Mutating a nanobody against a BrnT family toxin

The target was a BrnT family toxin from Cytophagales, possibly one domain of it: MAEFQWDSANIKHVIQDYPERANTTEEVESLFDDPKFNPLPDRVDSRGEQQYSGVGRSNQNRLLFVAFSVRNGQIRPISCRPAGRKARDSYAQDQEKTD

The starting binder was a nanobody: QVQLVESGGGLVQPGGSLRLSCVDSRSYTRPIRSNWYRQAPGKERELVAALLGKSLTIYADSVKGRFTISRDNAKNTVYLQMRDLKPEDTAVYYCNLFPGRGRRPSPWGQGTQVTVSS

Backbone model:
């Protein structure tokens, strides 16, 4: 079982609908390898599904905001975009170092 | 050879508890993502629990509320505390540790067998 869940629905929404963002599944997944990535609960959607979000630095050195859910133990990305001002501030404020 | 060692498995009765441990002898950097998987005979390996970032834990629906993943940074050890074990939890359990950008994940270890039967 893969760690990430991708199907036609979230590939469309995360990648294909926003060609100007130049997202790829590989780059979105790379956010979860950033030592400073610290996602937190964000909202519950209209279907009752818990969503999480965080800011990470990708393998292409972009600072990106990602929203995702967890289904059947898999990470399911929902959206990914360049970090805005609030998201960049949140990332900078996460000062706990990893040794 | 094997750089990652799972331990703590065994034979237990339904309702019992076990704590699995995962240690990586290459421990130069704490992992940024730590996952436990299991594989029952004839089935594919499935994610059981994951620890992302500082505190975000993810569990398969079948173990939620019964299993707890944790990390002791001083010992560079990742744990899976299993409670209220069921026959369906019988499997070989594996950990996988992700050291971070530019480094390979740990190779799979030999795993540790958990058997739940009366």
């Amino acid at each position: 079982m893969a760690e990430f869940q991708w199907d036609s629905a979230n590939i469309k929404h995360v990648i294909q609908d926003y060609p100007e963002r130049a997202n790829t599944t590989e780059e979105v997944e790379s956010l979860f390898d950033d030592p400073k990535f610290n996602p937190l609960p964000d909202r519950v959607d209209s279907r009752g599904e818990q969503q999480y979000s965080g800011v990470g630095r990708s393998n292409q050195n972009r600072l990106l905001f990602v929203a995702f859910s967890v289904r059947n133990g898999q990470i399911r990305p929902i959206s990914c975009r360049p970090a805005g001002r609030k998201a960049r501030d949140s990332y900078a404020q996460d000062q706990e170092k990893t040794d | 050879q094997v750089q990652l060692v799972e331990s703590g498995g065994g034979l237990v009765q339904p309702g019992g508890s076990l704590r699995l441990s995962c240690v990586d002898s290459r421990s130069y950097t704490r992992p940024i993502r730590s996952n436990w998987y299991r594989q029952a005979p004839g089935k594919e390996r499935e994610l059981v629990a994951a620890l992302l970032g500082k505190s975000l834990t993810i569990y398969a629906d079948s173990v939620k509320g019964r299993f707890t993943i944790s990390r002791d940074n001083a010992k560079n050890t990742v744990y899976l505390q299993m409670r209220d074990l069921k026959p369906e939890d019988t499997a070989v359990y594996y950990c996988n540790l992700f050291p971070g950008r530019g480094r390979r994940p740990s190779p799979w270890g030999q795993g540790t067998q958990v058997t739940v039967s009366s």

The site combined the target's acidic E3 and D33, a hydrophobic patch including F32, Y52, F68, V70 and I75, and a loop running from P35 to P39. Numbering is sequential along each chain and follows no antibody scheme. All structures and binding outcomes here were computed, not measured. Each trial mutated the template, meaning the best binder so far, and was compared with it.

Trial 1 made L52Y and G53I in CDR2 and R101S in CDR3. Binder L52 had rested against target F32, while G53 grazed target F37 and N38, and R101 grazed target D33 and D34. The variant was predicted to bind much more weakly. It had no reliable pose, so crowding by the larger CDR2 side chains was only a possible explanation.

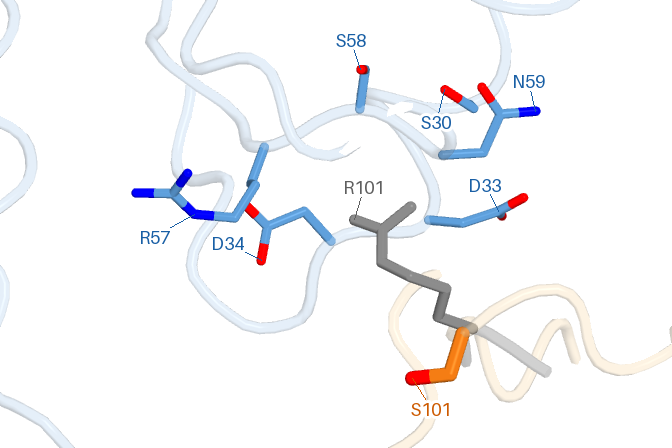
R101S overlaid on the template's pose near target D33 and D34, with the old side chain gray, the new one orange and target residues blue. Dashes in these pictures mark polar contacts in a single prediction; the text follows the consensus of the predictions, so the two can differ.

Trial 2 combined R33N, K54Y and I58Y. In CDR1, R33 had formed salt bridges with target E3 and D33, and had both packed against target F32 and hydrogen-bonded to its backbone. In CDR2, the K54 backbone bonded to target N38, and I58 touched target V70. These mutations were predicted to impair binding severely. No dependable pose emerged, though losing a positive charge between two acids plausibly contributed.

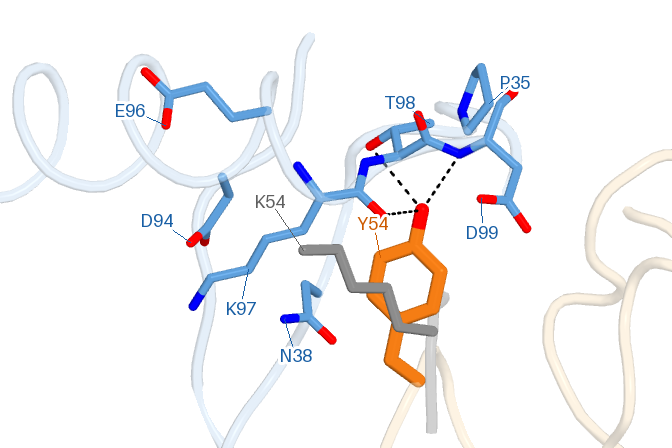
K54Y with target N38, D94 and E96.

Trial 3 paired L56F with R101S. L56, in CDR2, had lain against target P39 and Y52, and R101 at the edge of target D33 and D34. The pair was predicted to impair binding. F56 kept both partners and S101 skimmed target D33, but binder K54 lost its backbone bond to target N38. The larger ring may have nudged CDR2.

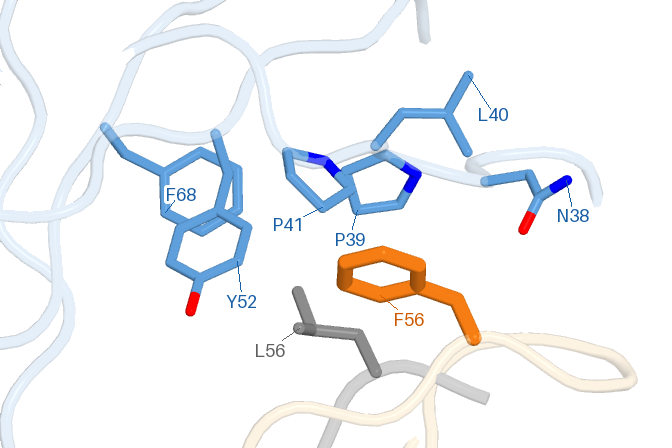
L56F beside target N38, P39 and Y52.

In trial 4, R33Y replaced the arginine bridging target E3 and D33, and F98N replaced a CDR3 ring that brushed E3. This design was predicted to bind more weakly. Y33 preserved the contacts with target F32, and N98 hydrogen-bonded to target D33, but both salt bridges were gone. A neutral hydrogen bond apparently could not stand in for paired charges.

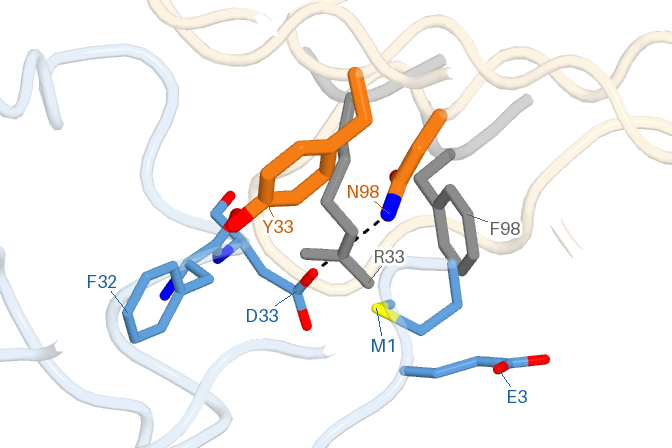
R33Y and F98N with target E3, F32 and D33.

Trial 5 introduced N35S and L52F. N35, in CDR1, had hydrogen-bonded to target E3, and L52 had touched target F32. Weaker binding was predicted, and the binder could not be placed with confidence. Serine may have been too short to reach, or phenylalanine too bulky to fit.

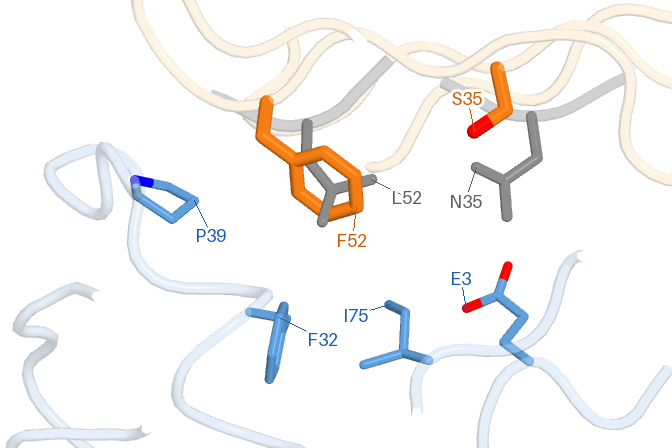
L52F and N35S with target E3, F32 and I75.

Trial 6 made R30N and I32Q in CDR1, along with R101L. R30 had no lasting partner, I32 lay against target D33 and P35, and R101 grazed target D33 and D34. Predicted binding was essentially unchanged, so the template stayed. Q32 kept only target D33, which L101 now also packed against; a small loss and a small gain may have cancelled.

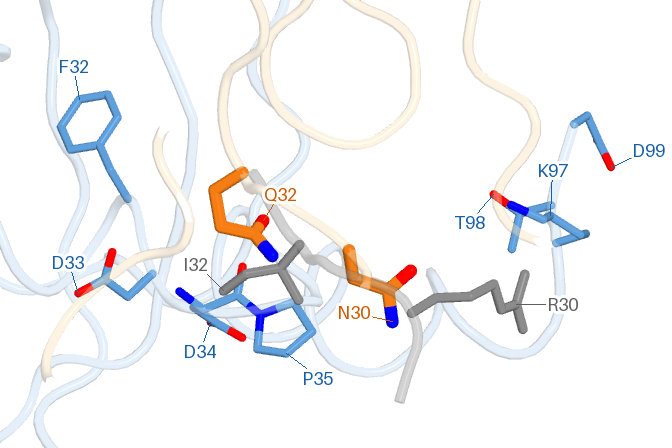
I32Q and R30N near target D33 and P35.

Trial 7 tested R33W, at the arginine paired with target E3 and D33, and R101I, at the fringe of target D33 and D34. Together they were predicted to impair binding. The pose was uncertain, but tryptophan cannot form salt bridges, which offered a likely reason.

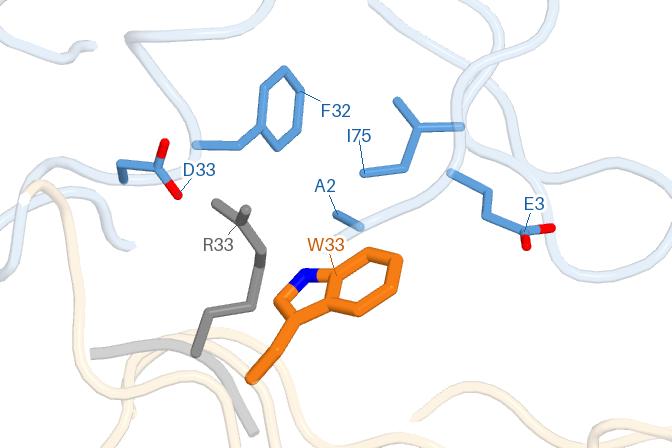
R33W with target E3, F32 and D33.

Trial 8 brought T29A, at a CDR1 position without steady contacts, and L56R, at the leucine against target P39 and Y52. The prediction was for far weaker binding. No trustworthy pose resulted; a charge would presumably be costly to bury on that hydrophobic surface.

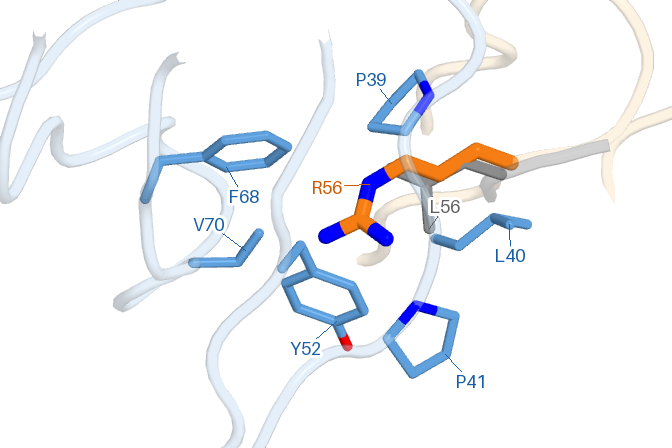
L56R overlaid on the template's pose near target P39, Y52 and F68.

Trial 9 swapped isomers with I32L and L56I. I32 had contacted target D33 and P35, and L56 target P39 and Y52. The variant was predicted to bind more weakly. L32 retained only P35, while I56 kept both partners. Moving a side chain's branch point may have loosened the fit at either position.

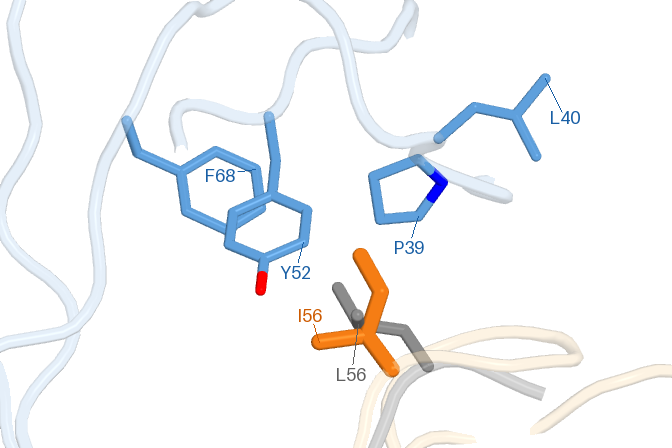
L56I beside target P39, Y52 and F68.

Trial 10 joined R30H, at a residue with no steady partner, to R33E, at the bridge between target E3 and D33. This was predicted to impair binding greatly. Although the pose was unresolved, repulsion between the new glutamate and those acids was a natural suspect.

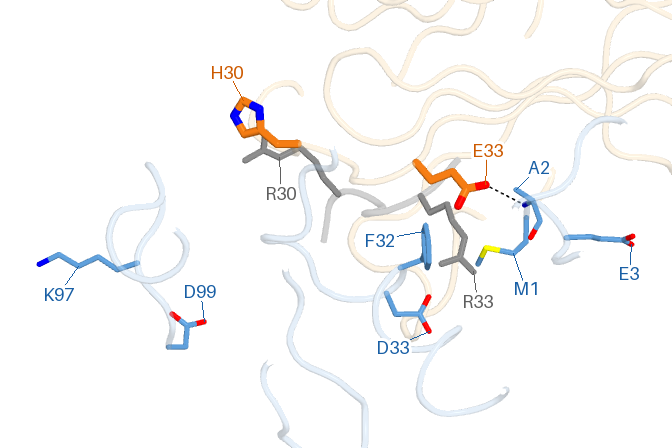
R33E and R30H with target E3, F32 and D33.

Trial 11 made S34A and R101A. S34, in CDR1, had no stable target contact, and R101 only skimmed target D33 and D34. The two were predicted to improve binding, and both entered the template. A34 still had no partner, but A101 formed a backbone-to-backbone hydrogen bond with target D33. Trimming the arginine may have let CDR3 approach more closely, although S34A could have helped indirectly.

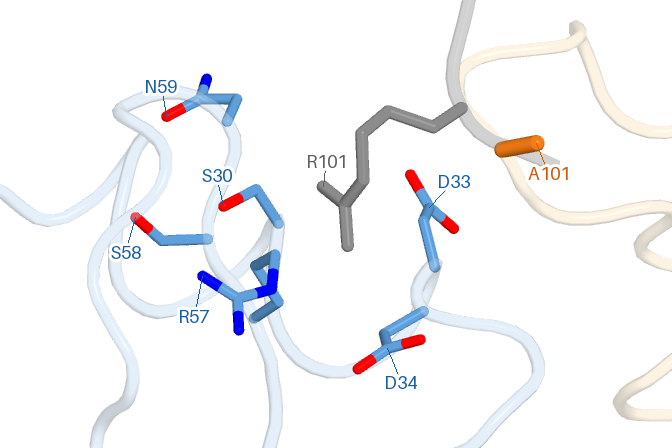
R101A near target D33, D34 and R57.

Trial 12 combined L52I, K54R and F98R. In the updated template, L52 touched target F68, K54 held target N38, and F98 lay against target E3. The variant was predicted to bind more tightly and became the template. I52 reached target F32, F68 and I75. R54 stayed against N38, bonded backbone to backbone with target F37 and formed a salt bridge with target D94, while R98 paired with target E3 and D33. Both hydrophobic fit and charge matching probably improved, but their shares could not be separated.

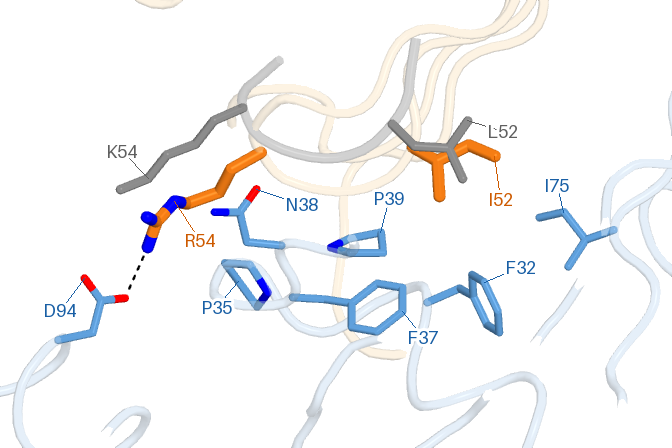
K54R and L52I with target F32, F37, I75 and D94.

Trial 13 introduced G53N, L56F and G100F. G53 had brushed target F37 and P39, L56 packed against target P39, Y52 and F68, and G100 in CDR3 grazed target D33. Much weaker binding was predicted. N53 bonded to the backbone of target D34 and F37, F56 kept its partners, and F100 found none. However, binder R33 lost target F32, and R54 lost its backbone bond to F37. The new contacts seemingly displaced more valuable ones.

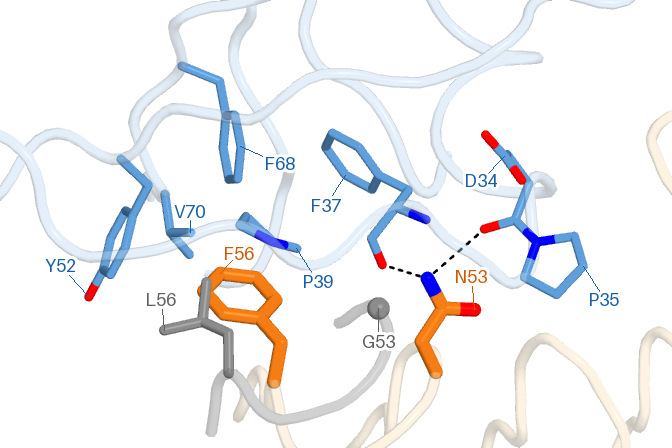
L56F and G53N with target D34, F37, P39 and Y52.

Trial 14 made R33F and L56Q. R33 had engaged target E3, F32 and D33, and L56 target P39, Y52 and F68. The mutations were predicted to impair binding sharply. The binder shifted, with F33 settling on target V70, G73 and I75, Q56 on target L40 and P41, and binder I52 leaving target F32 and I75. Removing a charged anchor and a hydrophobic one together probably let it slide.

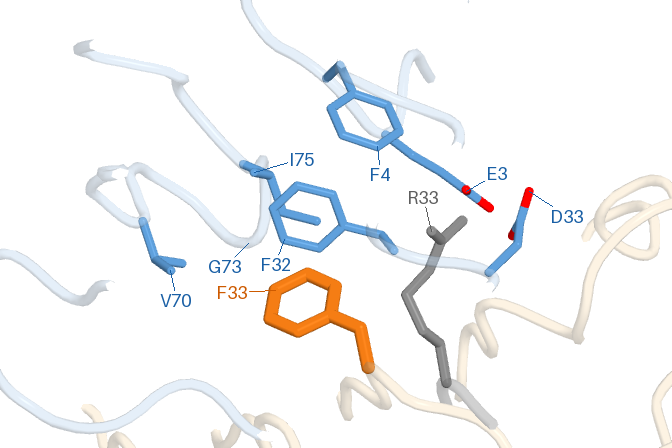
R33F with target E3, D33, V70 and I75.

Trial 15 replaced two prolines, with P31I in CDR1 and P105N in CDR3. Neither had made steady contact with the target. This design was predicted to bind more tightly, and both mutations were carried forward. I31 had no partner, but N105 packed against target E3 and hydrogen-bonded to it. Binder R30 took over target P35 from I32, and R33 lost its packing against target F32. The added bond may explain the gain, as may freeing the backbone from proline.

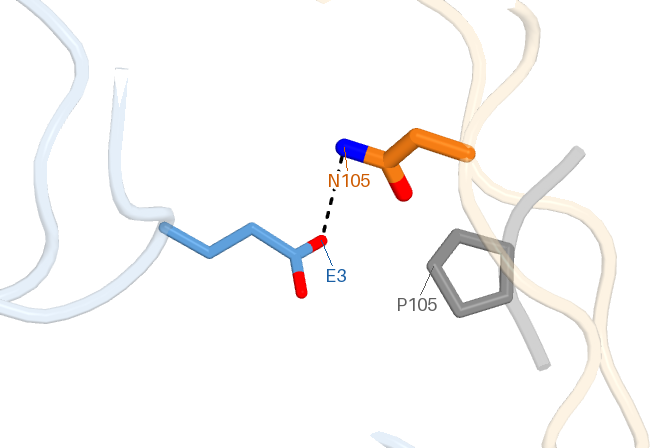
P105N beside target E3.

Trial 16 paired I32S with G53L. I32 had rested on target D33, and G53 lay just within reach of target F37 and P39. The pair was predicted to impair binding heavily. S32 lost contact and L53 packed against F37, while binder I52 lost target F32 and R54 lost its bonds to target F37 and D94. A side chain at position 53 may have wedged CDR2 away.

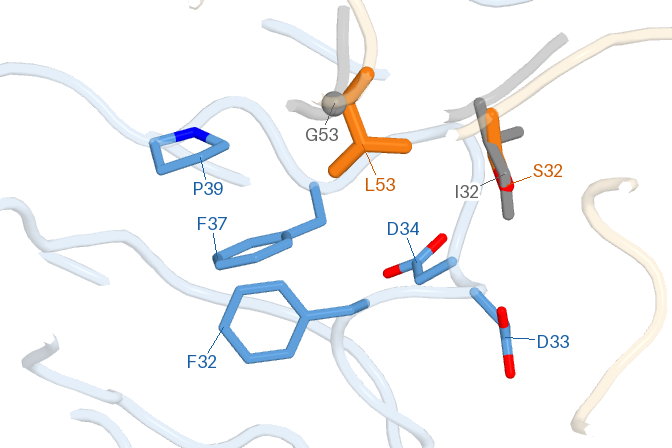
G53L and I32S with target D33, F37 and P39.

Trial 17 made I32R, I52L and G53S. I32 had touched target D33, I52 target F32 and I75, and G53, lightly, target F37 and P39. The variant was predicted to bind far more weakly. R32 moved to target P35, L52 kept only I75, and S53 hydrogen-bonded to target N38. Binder R54 again lost its backbone bond to F37, suggesting that even serine was too large at position 53, though the other mutations may have contributed.

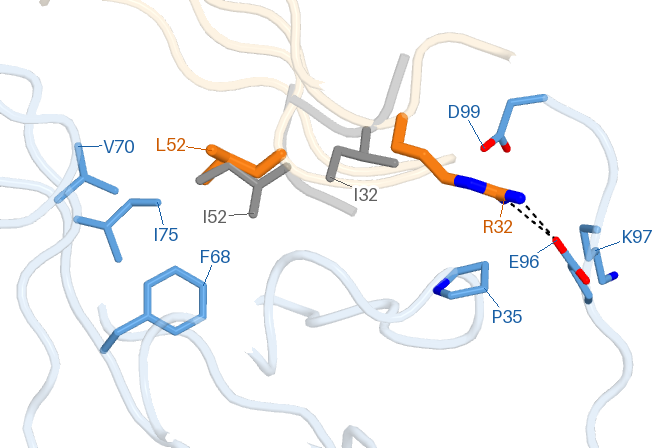
I52L and I32R with target P35, F68 and I75.

Trial 18 combined T29Q, R54G and R98S. T29 had grazed target D99, R54 had engaged target F37, N38 and D94, and R98 had bridged target E3 and D33. These changes were predicted to impair binding. Q29 had no partner, G54 kept only the backbone bond to F37, and S98 scarcely reached E3. Binder R30 also lost a salt bridge with target E96. The missing charge pairs were the likeliest cause.

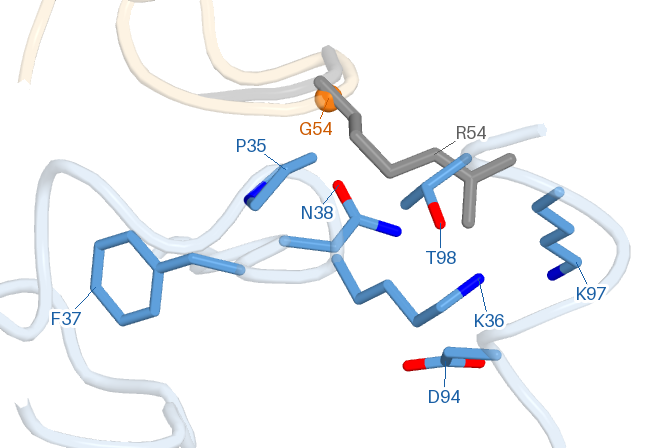
R54G with target F37, N38 and D94.

Trial 19 tested I32V and L56F. I32 had sat against target D33, and L56 against target P39, P41, Y52 and F68. The design was predicted to bind more weakly. The pose shifted: V32 added target P35 and F56 lost P41, while binder S55 lost its backbone bond to target N38 and I58 left target Y52. As in trial 3, the ring may have displaced its CDR2 neighbours.

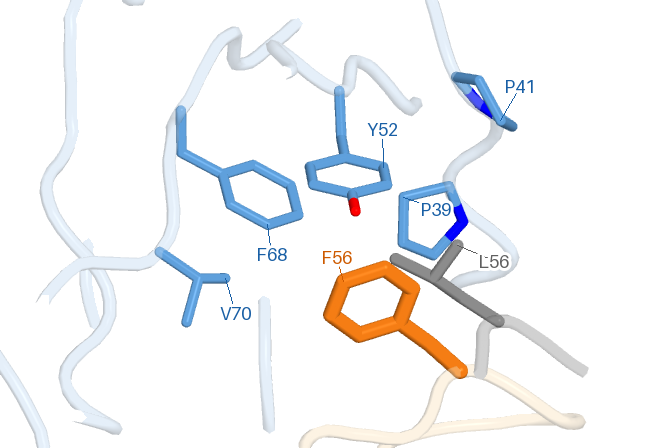
L56F with target P39, P41, Y52 and F68.

The best design overall was the template from trial 15, carrying P31I, S34A, L52I, K54R, F98R, R101A and P105N. Its interface was modelled with confidence, and it was predicted to bind much more tightly than the starting nanobody.

Its sequence was: QVQLVESGGGLVQPGGSLRLSCVDSRSYTRIIRANWYRQAPGKERELVAALIGRSLTIYADSVKGRFTISRDNAKNTVYLQMRDLKPEDTAVYYCNLRPGAGRRNSPWGQGTQVTVSS

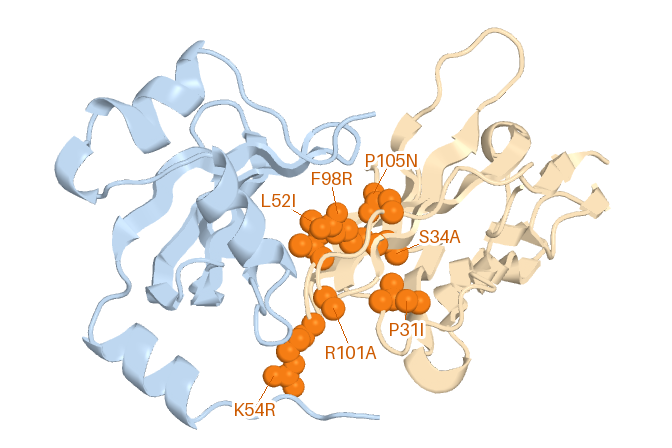
The final complex, with the target pale blue, the binder pale orange and side chains that differ from the start as orange spheres.

Against this target, the predictions favored positive charges and hydrogen-bond donors facing the acids. Binder R33 and R98 shared target E3 and D33, N105 added a bond to E3, and R54 and R30 reached target D94 and E96, respectively. On the hydrophobic patch they favored medium-sized aliphatic side chains, namely binder I52, L56 and I58. They also favored a close backbone approach, with a small alanine at binder position 101 and with G53 apparently leaving room for R54 and S55 to bond to target F37 and N38.

The predictions disfavored replacing binder R33, adding any of the tested side chains at 53, placing an aromatic ring at 52, or exchanging L56 for a charged, polar, aromatic or differently branched residue. Because mutations always came in groups, these were patterns across trials, not isolated effects. Within that limit, the favored designs added contacts while keeping the salt bridges and the close fit of CDR2.